# Fitting a helical minibinder to an anti-sigma factor antagonist

How do you cover a greasy protein surface without stranding the polar groups around it? This site on an anti-sigma factor antagonist mixes hydrophobic side chains with charged and hydrogen-bonding ones, which need new partners if they lose their water.

Target sequence: MHTSVEQDNGRAVVKLSGRFDFNSHREFRAAYENLLGRGDLKEFVVDLGGVDYLDSSALGMLLLLRDKVALENKAVSLANCQGNVRQVLDIANFGKLFKIS

Starting binder, 74 residues: SWAELRELQPELVRFVGKGYGRAEELDKEVQELKAKGEGPERIKELEAEIAEILKKMNEALPKLAQAKAAVESN

Modelled complex:
């Protein structure tokens, strides 16, 4: 899995590509860890447009990020969810927990 | 049934969150042991426990999908 981070107008966008599974957890955490606790950031976006596989571990990673960001009174949204990724998020009803686009 | 579906969805979220957290803790111990070059038998035990947790987590998605399909088809 590959990650990149873009920042714009108080929004941090964590872009993922490849397989989002347990083997990705260190790389995913490394991508967002330095963005926590920053007063200039108001919201987080996880861009899943490049992700071709997402499993239950990835759901757990997203939930953990949401919990950490919520401690700072910020929100996480999920963007560009397609195909199998969208199906998994719909099965898990993650639209109740995240804004999904 | 709809009642079963409503209970299964929040159960999945809790189960997946706890399971990932546990798997991550165990993996941290694995990485520490590997960095020391110690405990190959303990590493094997931890990796097996991680694999079982991940297996159970991934088995939960098809069960929820089947329950949704059954409710929606009726």
């Amino acid at each position: 899995m590959h990650t990149s981070v873009e920042q714009d107008n108080g929004r941090a966008v964590v872009k993922l590509s490849g397989r989002f599974d347990f083997n990705s957890h260190r790389e995913f955490r490394a991508a967002y860890e330095n963005l926590l606790g920053r007063g200039d950031l108001k919201e987080f976006v996880v861009d899943l447009g490049g992700v071709d596989y997402l499993d239950s571990s990835a759901l757990g990673m997203l939930l953990l990020l949401r919990d950490k960001v919520a401690l700072e009174n910020k929100a996480v949204s999920l963007a560009n969810c397609q195909g199998n990724v969208r199906q998994v998020l719909d099965i898990a009803n993650f639209g109740k927990l995240f804004k999904i686009s | 049934s709809w009642a079963e579906l409503r209970e299964l969805q929040p159960e999945l979220v809790r189960f997946v969150g706890k399971g990932y957290g546990r798997a991550e803790e165990l993996d941290k111990e694995v990485q520490e042991l590997k960095a020391k070059g110690e405990g190959p038998e303990r590493i094997k035990e931890l990796e097996a426990e991680i694999a079982e947790i991940l297996k159970k987590m991934n088995e939960a998605l098809p069960k929820l999908a089947q329950a949704k399909a059954a409710v929606e088809s009726n």

Every structure and outcome here is computed rather than measured, with each effect judged by comparing predicted interfaces. Each candidate carries edits to the binder and is compared with the parent sequence, the best design so far.

## 1. p.Glu11Gln

Binder Glu11, in the first helix, has no lasting target contact. Is it true that p.Glu11Gln impairs binding?

Result: No, predicted binding improves, and this becomes the parent sequence. Gln11 also stays clear of the target, and binder Lys68 loses its hydrogen bond to target Asp90's backbone. The contacts don't explain the gain.

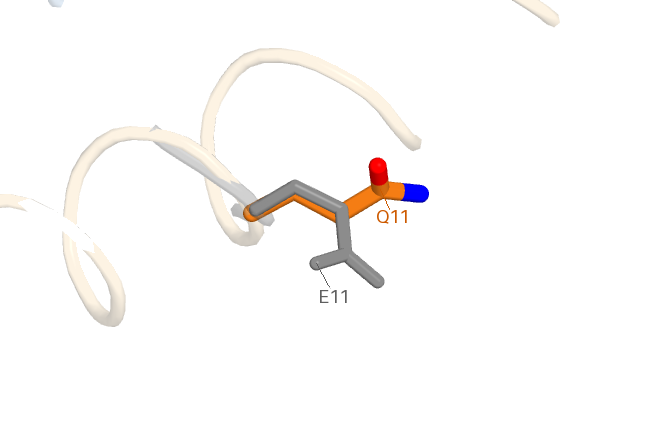
The p.Glu11Gln edit, old side chain gray and new orange, with no target residue (otherwise blue) near enough to draw. Each close-up shows one of several predicted models, with close polar atoms joined by dashes; only those that persist from model to model count as bonds in the text.

## 2. p.Asp27Gln and p.Ala65Tyr

Binder Asp27 rests against target Phe22, hydrogen-bonds to His25 and forms a salt bridge with Arg26. Binder Ala65 meets target Ile91. Do p.Asp27Gln and p.Ala65Tyr strengthen or weaken the complex?

Result: They weaken it in the prediction. Tyr65 still meets Ile91, but Gln27 keeps only Phe22. Losing the charge pairing is a plausible cause, though neither edit is isolated.

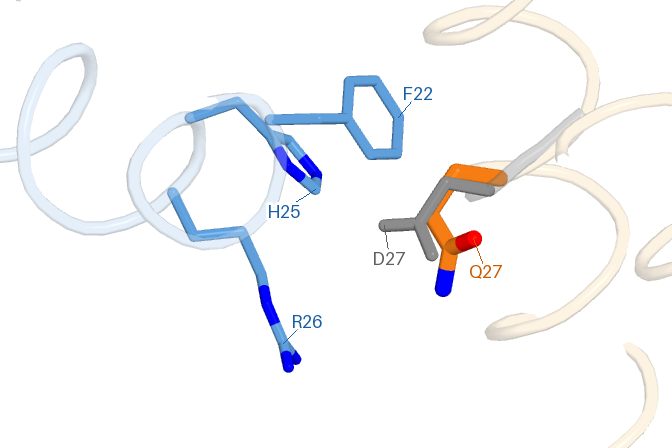
The p.Asp27Gln edit beside target Phe22, His25 and Arg26.

## 3. p.Ala65Gly

Binder Ala65, in the second helix, leans on target Ile91. Might p.Ala65Gly be expected to impair binding?

Result: No, predicted binding is similar, and the parent sequence stays. Gly65 only grazes Ile91, but binder Leu61 now reaches that residue, perhaps compensating.

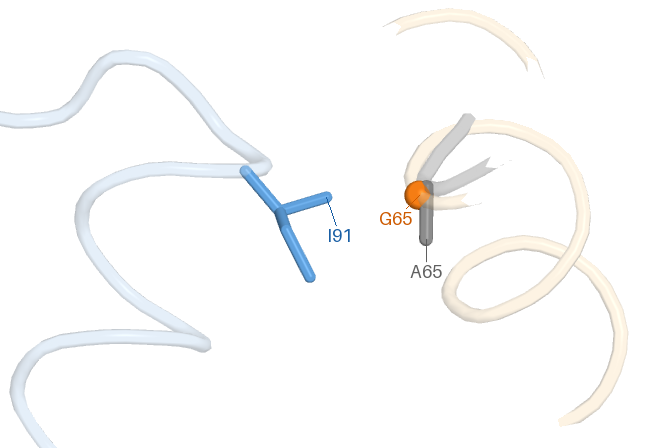
The p.Ala65Gly edit beside target Ile91.

## 4. p.Val16Ala, p.Asp27Tyr and p.Leu64His

Binder Val16 skims target Ser56, Leu59, Gly60 and Leu63, while binder Asp27 and Leu64 engage target Arg26 and Ile91 respectively. Is complex formation favoured or disfavoured by p.Val16Ala, p.Asp27Tyr and p.Leu64His?

Result: Strongly disfavoured, as computed. No reliable binding arrangement emerges, so contacts cannot tell us which edit is responsible.

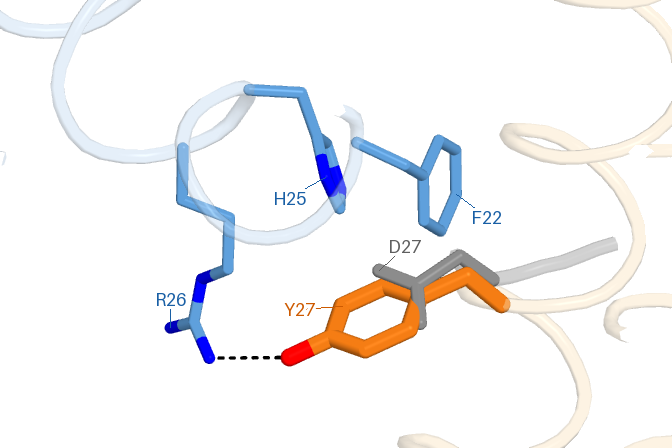
The p.Asp27Tyr edit with target Phe22, His25 and Arg26.

## 5. p.Val16Tyr

Binder Val16 lightly touches the target helix around Gly60. Would a colleague be right to expect poorer binding from p.Val16Tyr?

Result: Yes, predicted binding is far poorer. Tyr16 presses against target Ser56 and Leu59, but binder Leu12 and Leu61 lose target Ala92 and Val88 respectively. The ring probably needs more room than this spot offers.

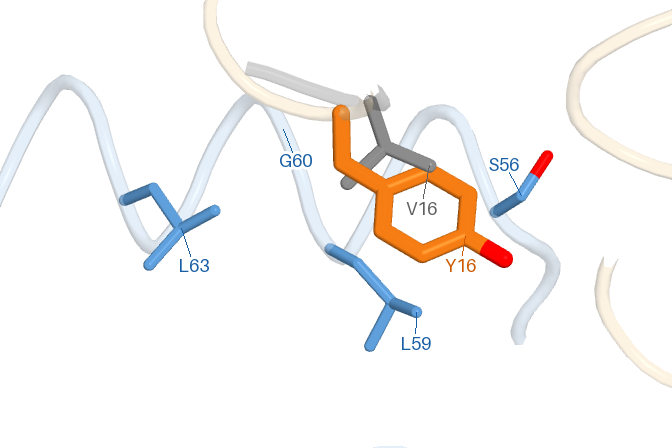
The p.Val16Tyr edit among target Ser56, Leu59, Gly60 and Leu63.

## 6. p.Leu12Trp, p.Leu64Phe and p.Lys68Asn

Binder Leu12 touches target Ala92, while binder Leu64 and Lys68 share target Ile91. Do p.Leu12Trp, p.Leu64Phe and p.Lys68Asn tighten or loosen the complex?

Result: They greatly weaken the modelled complex. Trp12 adds target Phe94, but Phe64 and Asn68 leave Ile91, and binder Gln9 loses its hydrogen bonds. Disruption around Ile91 may be the cost.

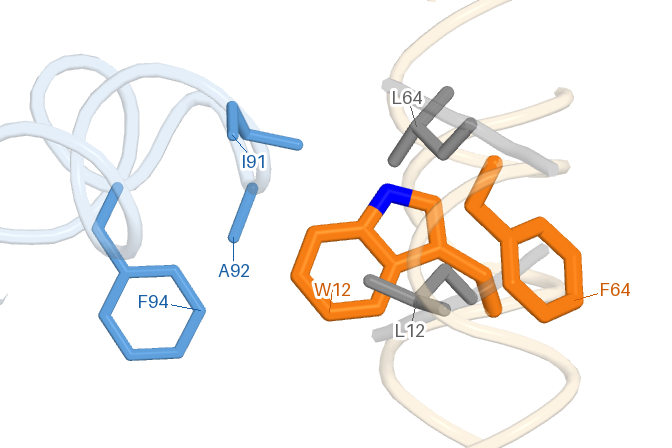
The p.Leu12Trp and p.Leu64Phe edits with target Ile91, Ala92 and Phe94.

## 7. p.Gly17Ala

Binder Gly17 just brushes target Leu63. Might the p.Gly17Ala candidate bind more poorly?

Result: No, similar binding is expected, and the edit is not kept. Ala17 brushes Leu63 too, suggesting that a methyl group fits but adds little.

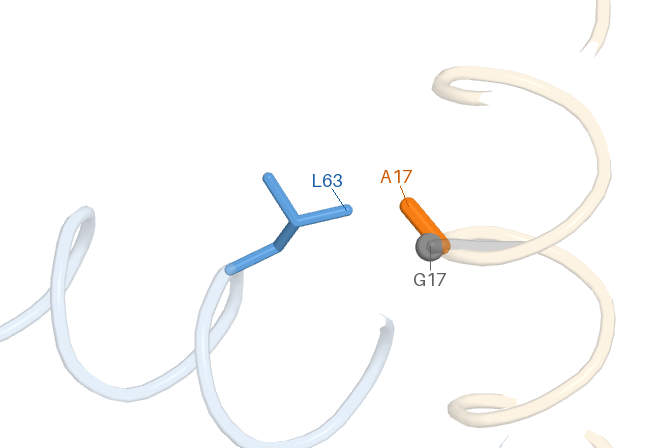
The p.Gly17Ala edit beside target Leu63.

## 8. p.Val13Ala and p.Lys68Asn

Binder Val13 sits against target Leu63 and Leu97, and binder Lys68 against target Asp90 and Ile91. Do p.Val13Ala and p.Lys68Asn favour or disfavour complex formation?

Result: Neither, by prediction, so the parent sequence stays. The binder shifts, with Ala13 making only faint contact and Asn68 hydrogen-bonding to the target backbone at Ala92 and Asn93. Gains and losses may cancel.

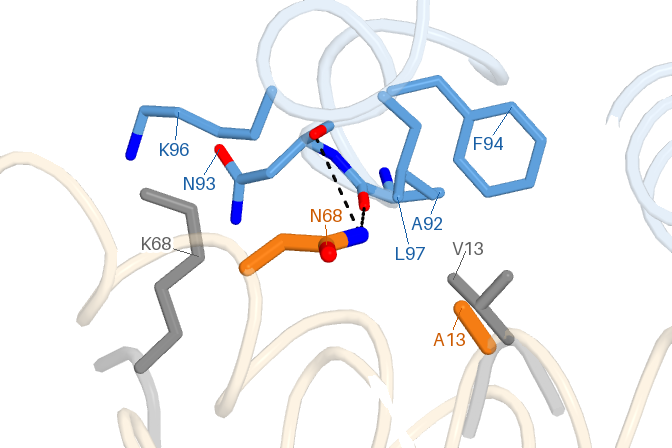
The p.Lys68Asn and p.Val13Ala edits near target Ala92, Asn93 and Leu97, with the old binder laid onto the new pose.

## 9. p.Gln9Tyr and p.Gly17Val

Binder Gln9 hydrogen-bonds to target Asn93 and the backbone of Ile91, while binder Gly17 grazes target Leu63. Is it true that p.Gln9Tyr with p.Gly17Val hurts binding?

Result: Yes, predicted binding falls sharply. Val17 gains firmer contact with Leu63, but Tyr9 merely rests on Asn93. Lost hydrogen bonds, crowding or both could be responsible.

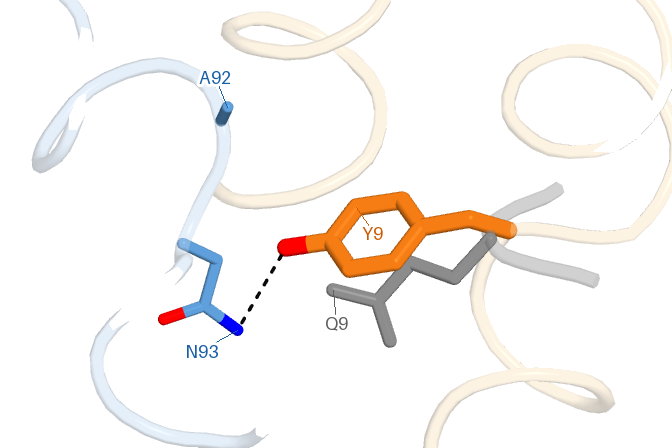
The p.Gln9Tyr edit near target Ala92 and Asn93, with the old binder laid onto the new pose.

## 10. p.Met57Thr and p.Lys68Tyr

Binder Met57 lies against target Ser56 and hydrogen-bonds to it through its own backbone. Binder Lys68 touches target Asp90 and Ile91. Do p.Met57Thr and p.Lys68Tyr strengthen or weaken the complex?

Result: They weaken it greatly, as modelled. Thr57 hydrogen-bonds to Ser56 without the packing, Tyr68 hardly reaches Ile91, and binder Gln9's hydrogen bonds vanish. The new polar contact apparently cannot repay these losses.

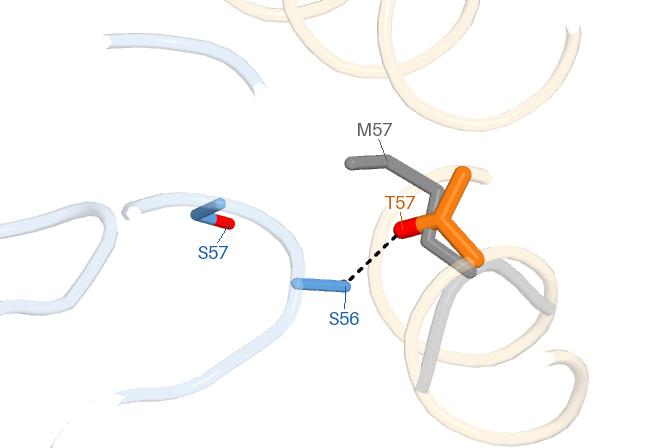
The p.Met57Thr edit beside target Ser56 and Ser57.

## 11. p.Gln9Ser and p.Met57Gln

Binder Gln9 bonds to target Ile91 and Asn93, and binder Met57 covers target Ser56. Might p.Gln9Ser with p.Met57Gln reduce binding?

Result: Yes, much poorer binding is expected. Both new residues make only glancing contact. Serine is probably too short to replace Gln9, and glutamine may pack less well than methionine.

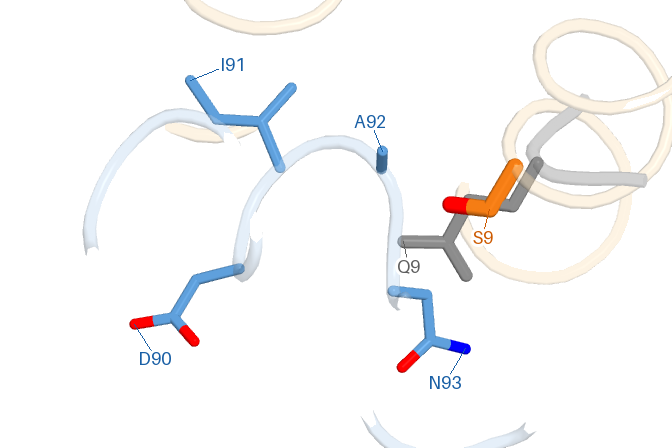
The p.Gln9Ser edit with target Asp90, Ile91, Ala92 and Asn93.

## 12. p.Leu12Phe and p.Glu24Ala

Binder Leu12 touches target Ala92, and binder Glu24 forms a salt bridge with target Arg29. Is complex formation favoured or disfavoured by p.Leu12Phe and p.Glu24Ala?

Result: Favoured in the prediction, and both edits enter the parent sequence. Phe12 spans target Leu59 and Ala92. Ala24 gives up the salt bridge, while binder Tyr20 gains a hydrogen bond to target His25. Either gain could outweigh the lost charge pair.

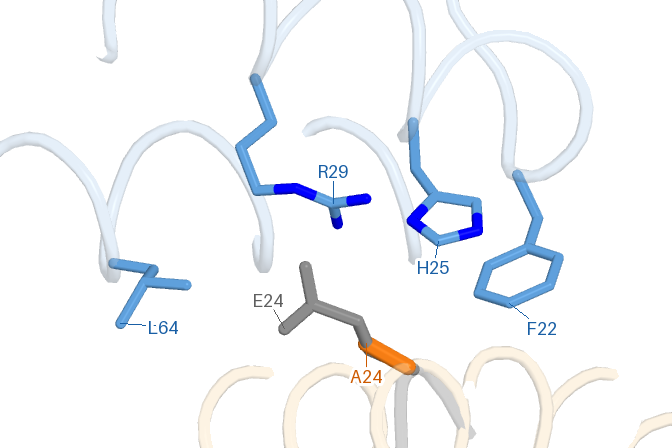
The p.Glu24Ala edit with target Phe22, His25, Arg29 and Leu64.

## 13. p.Ala24Gln, p.Asp27Glu and p.Ile50Phe

Binder Ala24 grazes target Phe22, which binder Asp27 and Ile50 contact more fully. Would a colleague be right to expect poorer binding from p.Ala24Gln, p.Asp27Glu and p.Ile50Phe?

Result: Yes, computed binding is poorer. Glu27 and Phe50 preserve their predecessors' contacts, but binder Tyr20 loses its bond to target His25. The larger side chains may unsettle their neighbours.

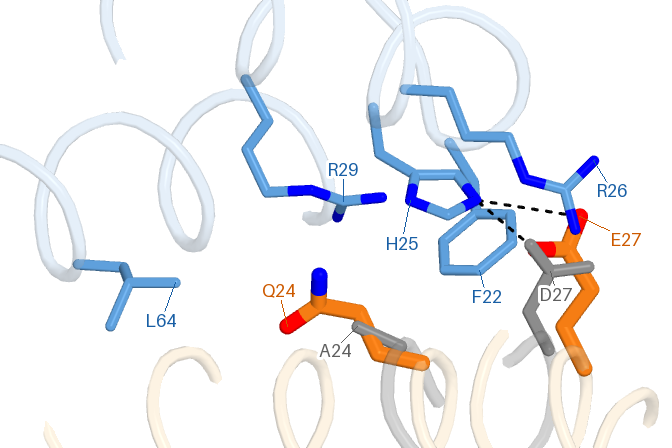
The p.Asp27Glu and p.Ala24Gln edits near target Phe22, His25, Arg26 and Arg29.

## 14. p.Asn58Glu and p.Leu61Glu

Binder Asn58 touches target Asp55 and hydrogen-bonds to Ser56. Binder Leu61 covers target Val88 and Ile91. Do p.Asn58Glu and p.Leu61Glu strengthen or weaken the complex?

Result: The predicted complex is far weaker. The binder moves, Glu58 disengages, and Glu61 bonds to Ser56 instead. Negative charge probably suits neither the acidic Asp55 nor the greasy patch.

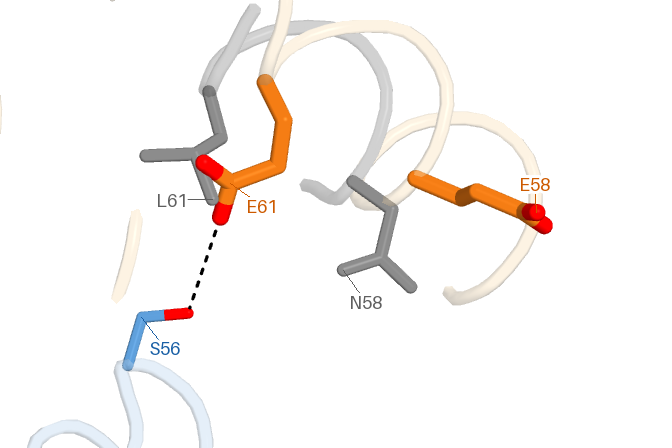
The p.Leu61Glu and p.Asn58Glu edits near target Ser56, with the old binder laid onto the new pose.

## 15. p.Tyr20Phe and p.Ala24Ser

Binder Tyr20 nestles among target Phe22, His25, Gly60, Met61 and Leu64, while binder Ala24 skims Phe22 and His25. Might p.Tyr20Phe with p.Ala24Ser impair binding?

Result: No, comparable binding is expected, and neither edit is kept. Phe20 retains the packing without the hydrogen bond to His25, and Ser24 stays peripheral. The ring seems to matter more than its hydroxyl.

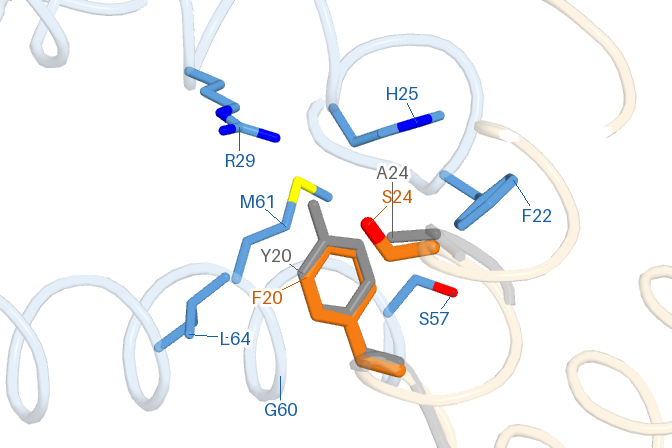
The p.Tyr20Phe and p.Ala24Ser edits among target Phe22, His25, Gly60, Met61 and Leu64.

## 16. p.Ala24Ile and p.Leu54Phe

Binder Ala24 brushes target Phe22, and binder Leu54 sits against it. Do p.Ala24Ile and p.Leu54Phe favour or disfavour complex formation?

Result: They strongly disfavour it, as computed. Phe54 adds target Ser57 and Ile24 makes only light contacts, while binder Val13 loses target Phe94. Extra bulk around Phe22 may disturb the wider fit.

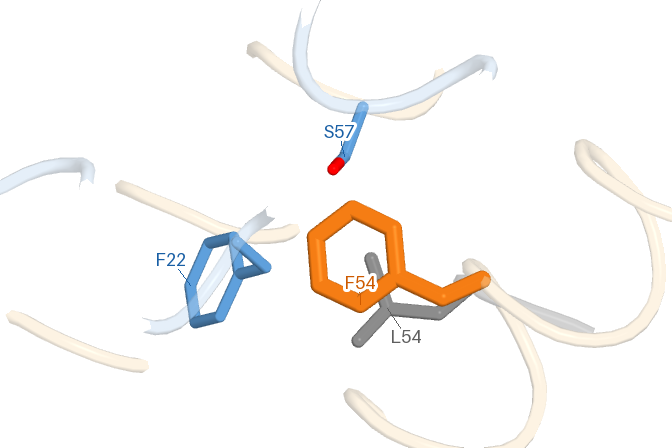
The p.Leu54Phe edit beside target Phe22 and Ser57.

## 17. p.Tyr20Trp, p.Asp27Ser and p.Met57Lys

Binder Tyr20 and Asp27 bond to target His25, and binder Met57 covers target Ser56 and Ser57. Is it true that p.Tyr20Trp, p.Asp27Ser and p.Met57Lys reduce binding?

Result: Yes, predicted binding is far poorer. The binder cannot be placed with confidence, so blaming ring size or altered charge would be guesswork.

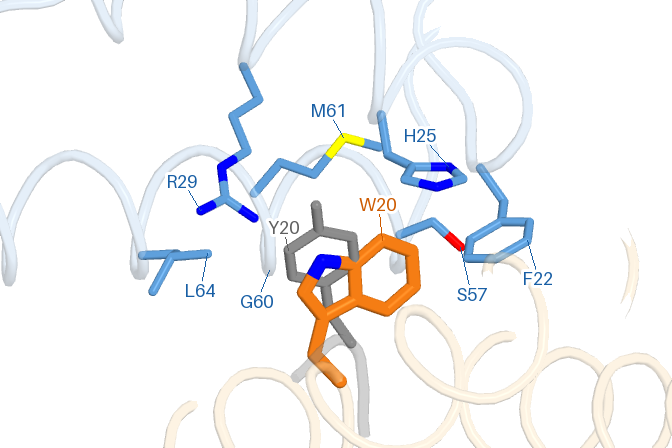
The p.Tyr20Trp edit with target Phe22, His25, Gly60 and Met61.

## 18. p.Val13Tyr, p.Asp27Asn and p.Lys68Leu

Binder Val13 meets target Leu63, Phe94 and Leu97, while binder Asp27 and Lys68 engage target Arg26 and Ile91 respectively. Do p.Val13Tyr, p.Asp27Asn and p.Lys68Leu strengthen or weaken the complex?

Result: They weaken it severely in the prediction. The structure is too uncertain to interpret, although every candidate that removes position 27's charge has fared worse.

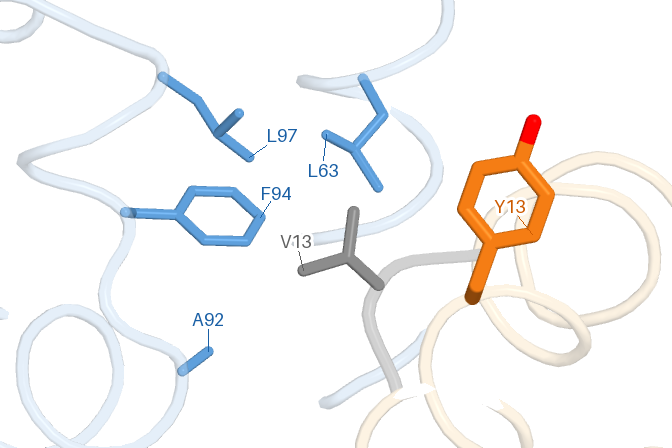
The p.Val13Tyr edit near target Leu63, Phe94 and Leu97, with the variant laid onto the earlier design's pose.

## 19. p.Glu4Lys, p.Pro62Ala and p.Ala65Gly

Binder Glu4 and Pro62 have no persistent target contact, and binder Ala65 touches target Ile91. Might p.Glu4Lys, p.Pro62Ala and p.Ala65Gly impair binding?

Result: No, better binding is expected, and all three are kept. Lys4 and Ala62 stay off the target and Gly65 grazes Ile91, while binder Asn58 and Leu61 gain contact with target Ser56. Replacing proline may regularise the second helix, but that edit is not isolated. Alone, p.Ala65Gly made little difference earlier.

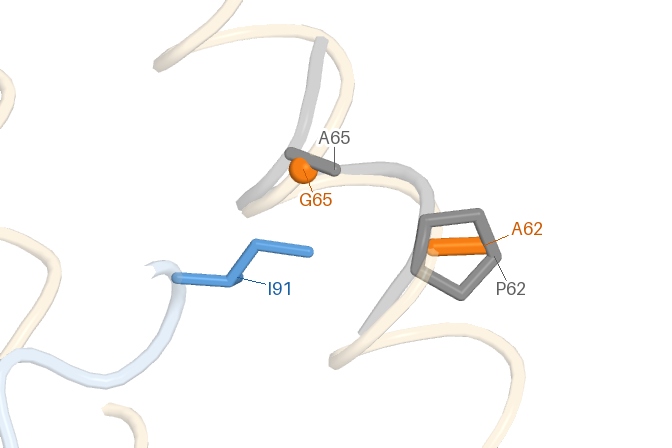
The p.Ala65Gly and p.Pro62Ala edits with target Ile91.

## What this target wants from a binder

Candidate 19 is the best overall and is predicted to bind far better than the start. It carries p.Glu4Lys, p.Glu11Gln, p.Leu12Phe, p.Glu24Ala, p.Pro62Ala and p.Ala65Gly.

Final sequence: SWAKLRELQPQFVRFVGKGYGRAAELDKEVQELKAKGEGPERIKELEAEIAEILKKMNEALAKLGQAKAAVESN

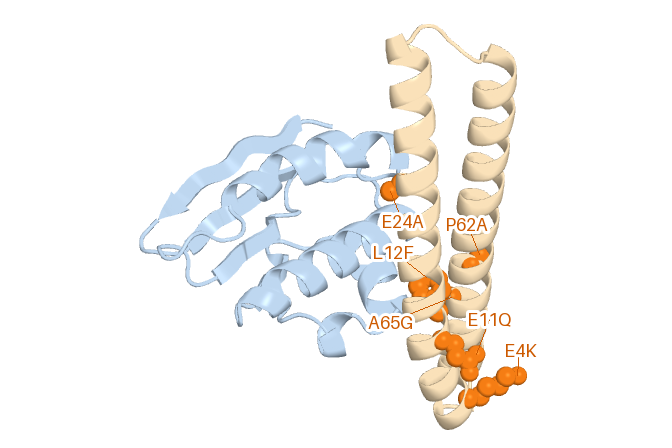
The final complex, target pale blue and binder pale orange, with side chains that differ from the start as orange spheres.

The predictions favour closely fitted hydrophobic side chains. An aromatic ring at binder position 20, tyrosine or phenylalanine, joins binder Ala23, Ile50 and Leu54 around target Phe22. Binder Phe12 and Val13 cover target Leu59, Leu63, Ala92 and Leu97, while binder Leu61 and Leu64 cover target Ile91.

They also favour specific polar partners: an acid at binder position 27 for target His25 and Arg26, glutamine at 9 for target Ile91's backbone, and asparagine at 58, beside methionine at 57, for target Ser56. Small residues suit binder positions 16, 17 and 24.

The predictions argue against a large ring at binder position 16, added bulk around target Phe22, acids at binder positions 58 and 61, and removing the charge at 27. Only the first of these warnings rests on a single edit; the others are inferred from edits made together.